User: The target is the acyl-coenzyme A thioesterase PaaI from Bacillales.

Target sequence: MKQIPDEKSLHLQHYKQICEKLADDPFARFLGIRLVDLGPGTATAEVEVDGRLLNAHGTTHGAVIFALADVVFAAASNSYGKVSVALSMNIGFLAASGFGARLRATAIEEKKGNRTAWYRITVESDTEVVALLDALAYRKSEYIIPIEE

Starting binder: QYRLRFESRGVLEQLSPDDRREFARLYEEAKAAGELDEETRRRMVEILVRNGFAEDAAEWIFE

Predicted structure:
Amino acid sequence: MKQIPDEKSLHLQHYKQICEKLADDPFARFLGIRLVDLGPGTATAEVEVDGRLLNAHGTTHGAVIFALADVVFAAASNSYGKVSVALSMNIGFLAASGFGARLRATAIEEKKGNRTAWYRITVESDTEVVALLDALAYRKSEYIIPIEE
Amino acid sequence: QYRLRFESRGVLEQLSPDDRREFARLYEEAKAAGELDEETRRRMVEILVRNGFAEDAAEWIFE
Repeated sequence: MKQIPDEKSLHLQHYKQICEKLADDPFARFLGIRLVDLGPGTATAEVEVDGRLLNAHGTTHGAVIFALADVVFAAASNSYGKVSVALSMNIGFLAASGFGARLRATAIEEKKGNRTAWYRITVESDTEVVALLDALAYRKSEYIIPIEE
Repeated sequence: QYRLRFESRGVLEQLSPDDRREFARLYEEAKAAGELDEETRRRMVEILVRNGFAEDAAEWIFE
């Protein structure tokens, strides 16, 4: 009987390499975004809003909120080791935040197929939801790390 | 280089319910003691490995 690799098992077997690869994000580092949790199809990231991250109104720049969501979406979609790229992301901005806010984004996998996967991302400031996203990933056959058979 | 912490929810959710409870107990003991001794670390690594983590990944979590 032919054995088909379980993607969750591959995630756990390569957990260190996957975490290291996904944390190596120069743009996230530039913004101060930190990946703080990773599971199979799930991820969490945080950023503290400082003066660099404010818009002209003195609130958190929408681009920062989107970048935080994008980082966590990329981590969740690539968490199995397969290269995954964004096909679409839709964001609704629901509340303002400002200087000193600690923003936390969580991505969860809603559906994973062979070629596509759907994610929901929630961005929160303390207990308030400041943004919600739905995102679609295209899953490639390549891996983000070396995989041995 | 960024490293994920071993108390993260993603790691704990991969453990069986009983192993999660034991892992959390060991973590709280180490936190209360202010250090993670070798015996406690080895026990926590063993829990991770029996739940599917590669040994290098399980040891890396505590670095």

Expert: All structures and binding effects discussed here come from computation, not from measurement.

User: The first candidate is G10->A, in the binder's first helix, where the glycine backbone hydrogen-bonds to target D37. What happens?

Expert: The mutation is predicted to strengthen binding, and this becomes the running best. A10 keeps the backbone bond, while binder A57 gains contact with target Y15. Alanine favors a helix more than glycine does, so it may steady this segment.

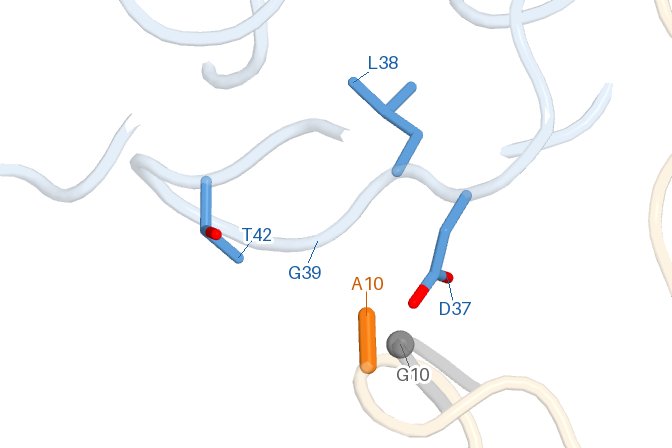
G10->A beside target D37, L38, G39 and T42, with the old side chain gray, the new one orange and target residues blue. Only one of the repeated predictions is pictured each time, with dashes for its possible hydrogen bonds; the text follows the consensus of the predictions, so the two can differ.

User: Binder E7 lies in a loop and has no consistent contact with the target. What about E7->W?

Expert: Predicted binding is weaker, so E7 stays. Tryptophan finds no lasting partner either, and binder A57 loses touch with target Y15. The contacts offer no clear cause.

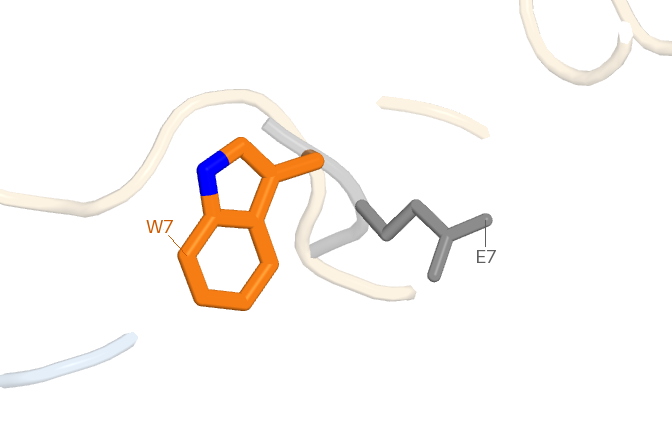
E7->W, with no target residue near enough to draw.

User: Binder A54, in a loop, rests against target Q13 and shares a backbone hydrogen bond with L12. How does A54->M fare?

Expert: It is predicted to impair binding severely and is dropped. The binder can no longer be placed reliably on the target. With the two backbones so close, there may be no room for a long side chain.

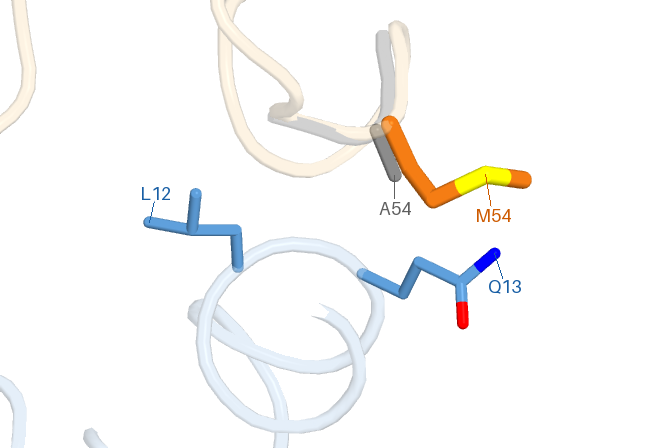
A54->M near target L12 and Q13.

User: In the binder's fourth helix, A57 touches target Y15 and K16. What does A57->Y do?

Expert: Predicted binding is much weaker, with no dependable bound arrangement, and A57 remains. The ring is probably too large for the space against those two residues.

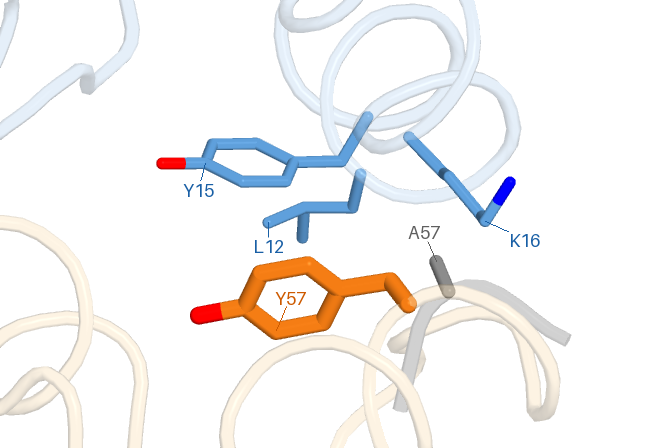
A57->Y with target L12, Y15 and K16.

User: F53, in a binder loop, lies against target L12 and Y15. And F53->G?

Expert: This is predicted to be strongly deleterious and is discarded. No convincing complex emerges. Glycine likely removes the nonpolar surface that covers both target residues, and it may loosen the loop too.

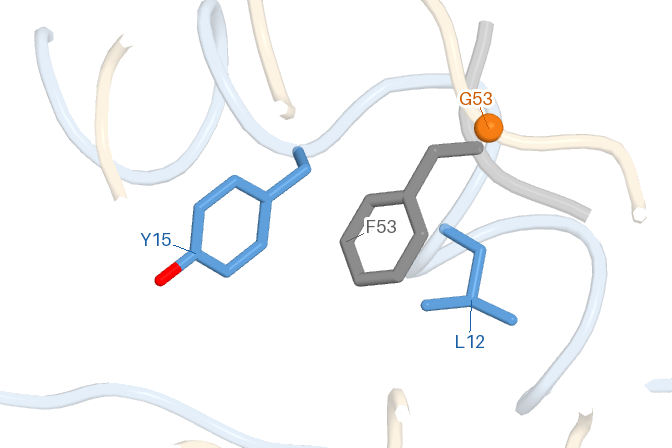
F53->G beside target L12 and Y15.

User: Binder R9, in the first helix, only grazes target D37. What comes of R9->H?

Expert: The mutation is predicted to be neutral, leaving the running best unchanged. Histidine also just brushes D37, which suggests that arginine's charge contributes little despite the nearby acid.

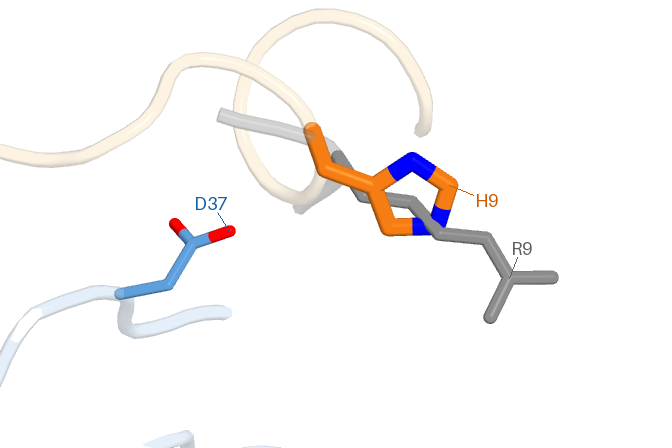
R9->H near target D37.

User: Binder W60, in the fourth helix, spans target Y15, K16, C19 and E20. What follows from W60->E?

Expert: It is predicted to weaken binding greatly, so W60 stays. How the variant would dock is uncertain. Glutamate cannot supply the broad face of an indole ring, and its charge may also be unwelcome near target E20.

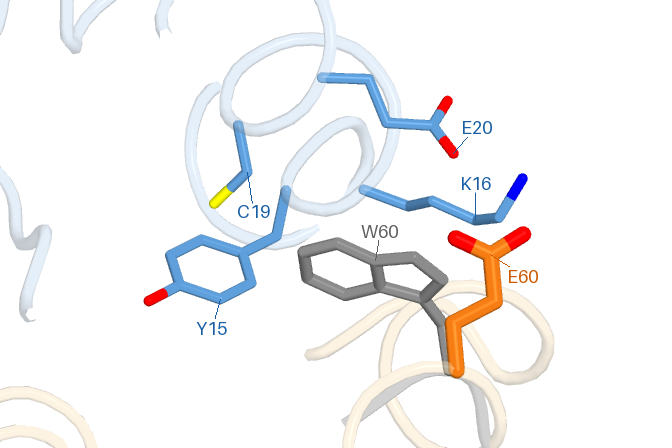
W60->E laid onto the earlier design's pose, with target Y15, K16, C19 and E20.

User: Back at binder A54, which contacts target L12 and Q13, what about A54->L?

Expert: Predicted binding is far weaker, and alanine is retained. As with methionine, no trustworthy placement is found. Both side chains are nonpolar, so their extra bulk is the likely problem.

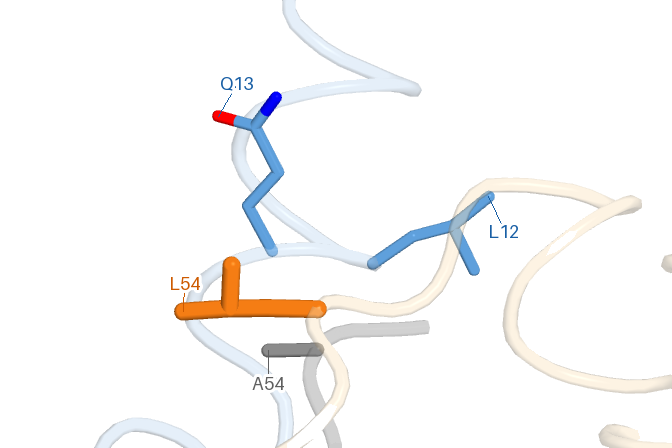
A54->L near target L12 and Q13.

User: R9->K again replaces the binder arginine that skims target D37. What is the result?

Expert: Predicted binding is essentially unchanged, and R9 stays. K9 hydrogen-bonds to D37 through its backbone, while binder A57 loses contact with target Y15. A backbone bond needs no particular side chain, which fits the apparent tolerance here.

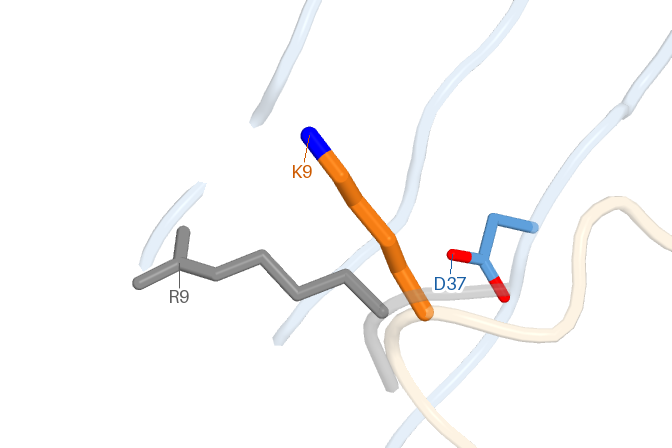
R9->K near target D37.

User: Binder D56, in the fourth helix, makes only slight contact with target K16. How about D56->F?

Expert: It is predicted to impair binding sharply and is not kept. The prediction fails to settle on a credible complex, something so slight a contact does not explain. The ring may crowd the target, or aspartate may help stabilize the binder's helix.

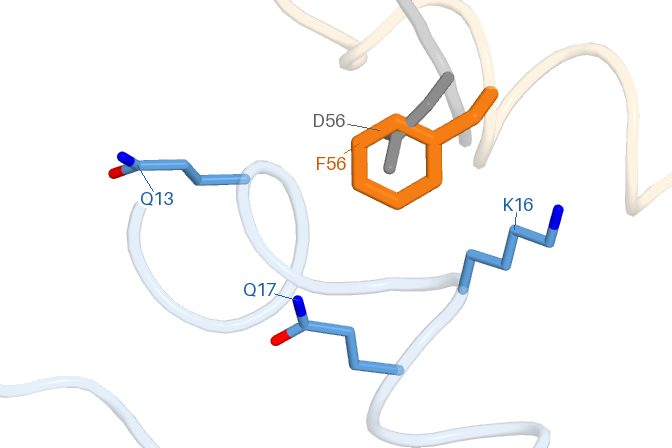
D56->F with target Q13, K16 and Q17.

User: F53->Y adds a hydroxyl to the binder ring that meets target L12 and Y15. What does that do?

Expert: The change is predicted to be beneficial and joins G10->A in the running best. Y53 keeps both contacts, and binder F6 gains one with target Y15. Tyrosine preserves the aromatic surface that glycine lacked, though no new hydrogen bond to the target accounts for the gain.

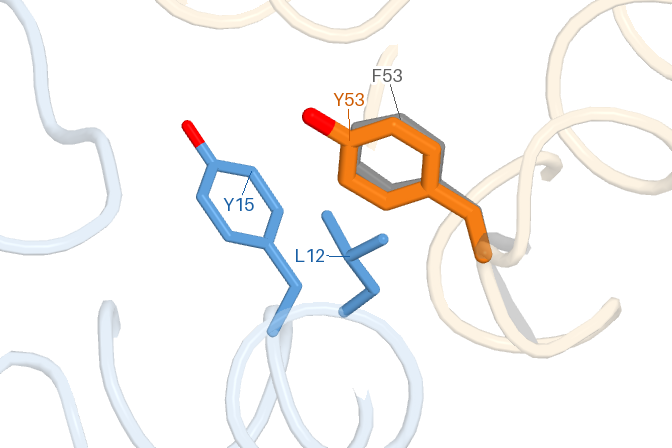
F53->Y beside target L12 and Y15.

User: In this running best, binder E7 touches target V36 and bonds to it backbone to backbone. It also forms a salt bridge with target R104 and sits near the like-charged E46. What about E7->Y?

Expert: This is predicted to weaken binding, so glutamate remains. Y7 has no persistent target contact, and the binder sits differently. Binder S8 gains a hydrogen bond to target D37, but binder F6 loses target Y15, C19 and V36. Together with the tryptophan result, this suggests that a bulky aromatic keeps the loop from lying along the target strand.

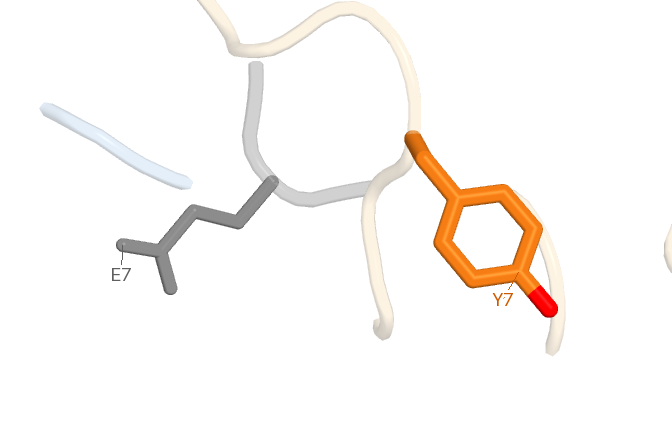
E7->Y, with the old binder laid onto the new pose and no target residue near enough to draw.

User: Binder A57 still sits against target Y15 and K16. How does A57->S turn out?

Expert: Predicted binding is stronger, and the serine is carried forward. S57 keeps both contacts and adds hydrogen bonds to the backbone of those residues, although binder F6 loses touch with target Y15. Serine seems small enough to fit where tyrosine does not, with a hydroxyl that can reach the target's main chain.

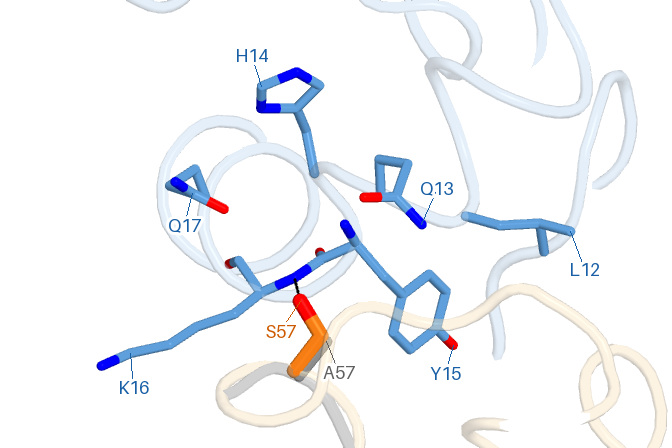
A57->S beside the target stretch from L12 to Q17, including Y15 and K16.

User: Binder I61, in the fourth helix, contacts target Y15. What is the effect of I61->Y?

Expert: It is predicted to improve binding and enters the running best. Y61 meets the same target residue. With no new partner, the gain may come from a better fit between two aromatic rings.

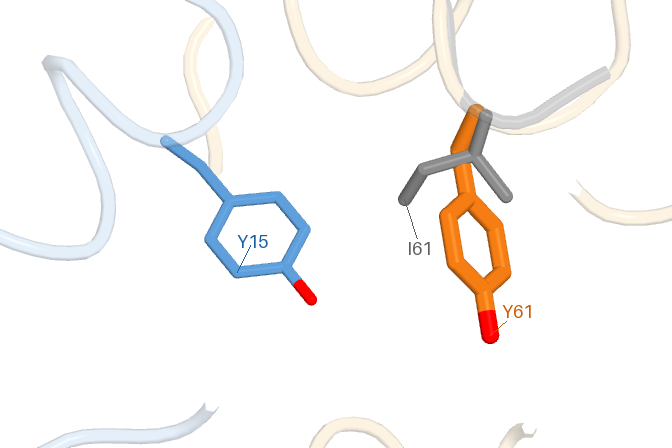
I61->Y next to target Y15.

User: Binder W60 covers target Y15, K16, C19 and E20, and here also hydrogen-bonds to E20. What about W60->Q?

Expert: The mutation is predicted to be highly deleterious, and tryptophan stays. No reliable binding mode is found. Glutamine is uncharged and can donate hydrogen bonds, yet it fares like glutamate, so loss of the large ring is the likely common cause.

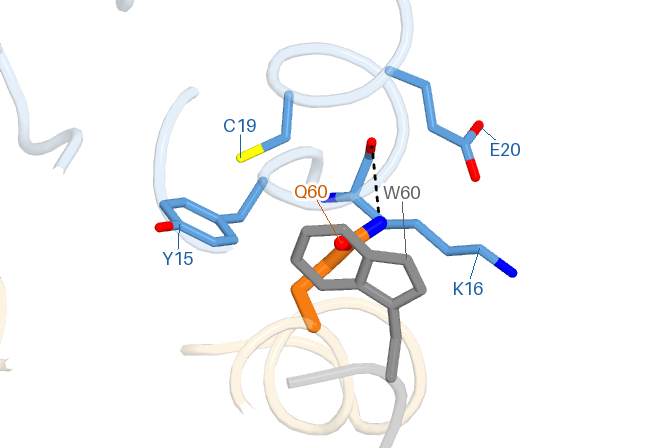
W60->Q with target Y15, K16, C19 and E20.

User: Binder E7 now touches target V36 and D37, keeping its backbone bond to V36 and its salt bridge with R104. The target's acidic D37 and E46 are close by. What does E7->R do?

Expert: It is predicted to be neutral, so the running best keeps E7. R7 preserves the backbone bond and the contacts with V36 and D37. It forms a salt bridge with target E46 instead, but approaches the positive target R34. Either charge apparently finds both a partner and a repulsion on this mixed surface.

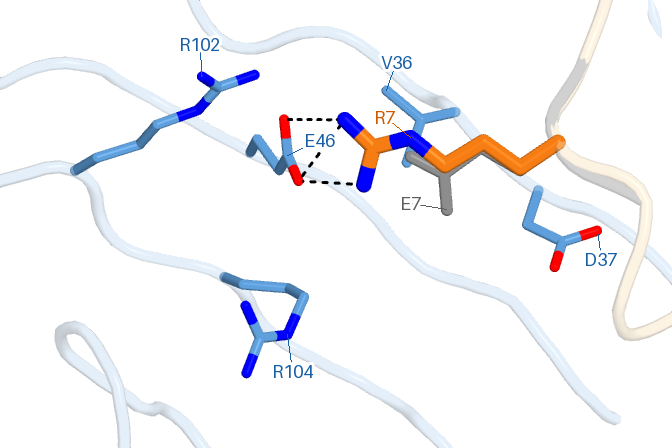
E7->R with target V36, D37, E46, R102 and R104.

User: Which design is best overall?

Expert: The one combining G10->A, F53->Y, A57->S and I61->Y. Its predicted binding is far stronger than that of the starting binder, and its interface is modelled with confidence.

Final binder: QYRLRFESRAVLEQLSPDDRREFARLYEEAKAAGELDEETRRRMVEILVRNGYAEDSAEWYFE

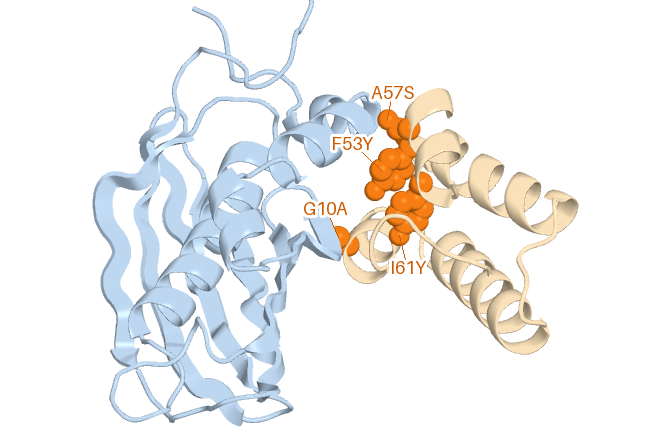
The whole final complex, with the target pale blue, the binder pale orange and side chains that differ from the start as orange spheres.

User: What does this target want from a binder?

Expert: The predictions favor covering two neighboring areas. The first runs from target L12 to E20 and centers on Y15, which binder V11, Y53, S57, W60 and Y61 all touch. Here they favor tryptophan at binder position 60 and aromatic rings at 53 and 61, with tyrosine the best tried at both. Close to the target's backbone, small residues do best: alanine at 54 and hydrogen-bonding serine at 57.

The second is the target strand around V36 and D37. Binder E7, R9 and A10 hold it through backbone hydrogen bonds, while binder F6, never mutated, reaches from target C19 to L35 through L38. Binder position 10 prefers alanine to glycine, position 7 accepts glutamate or arginine, and position 9 tolerates arginine, histidine or lysine.

The predictions argue against bulk at binder positions 54 and 57, phenylalanine at 56, large aromatics at 7, and removing the rings at 53 or 60.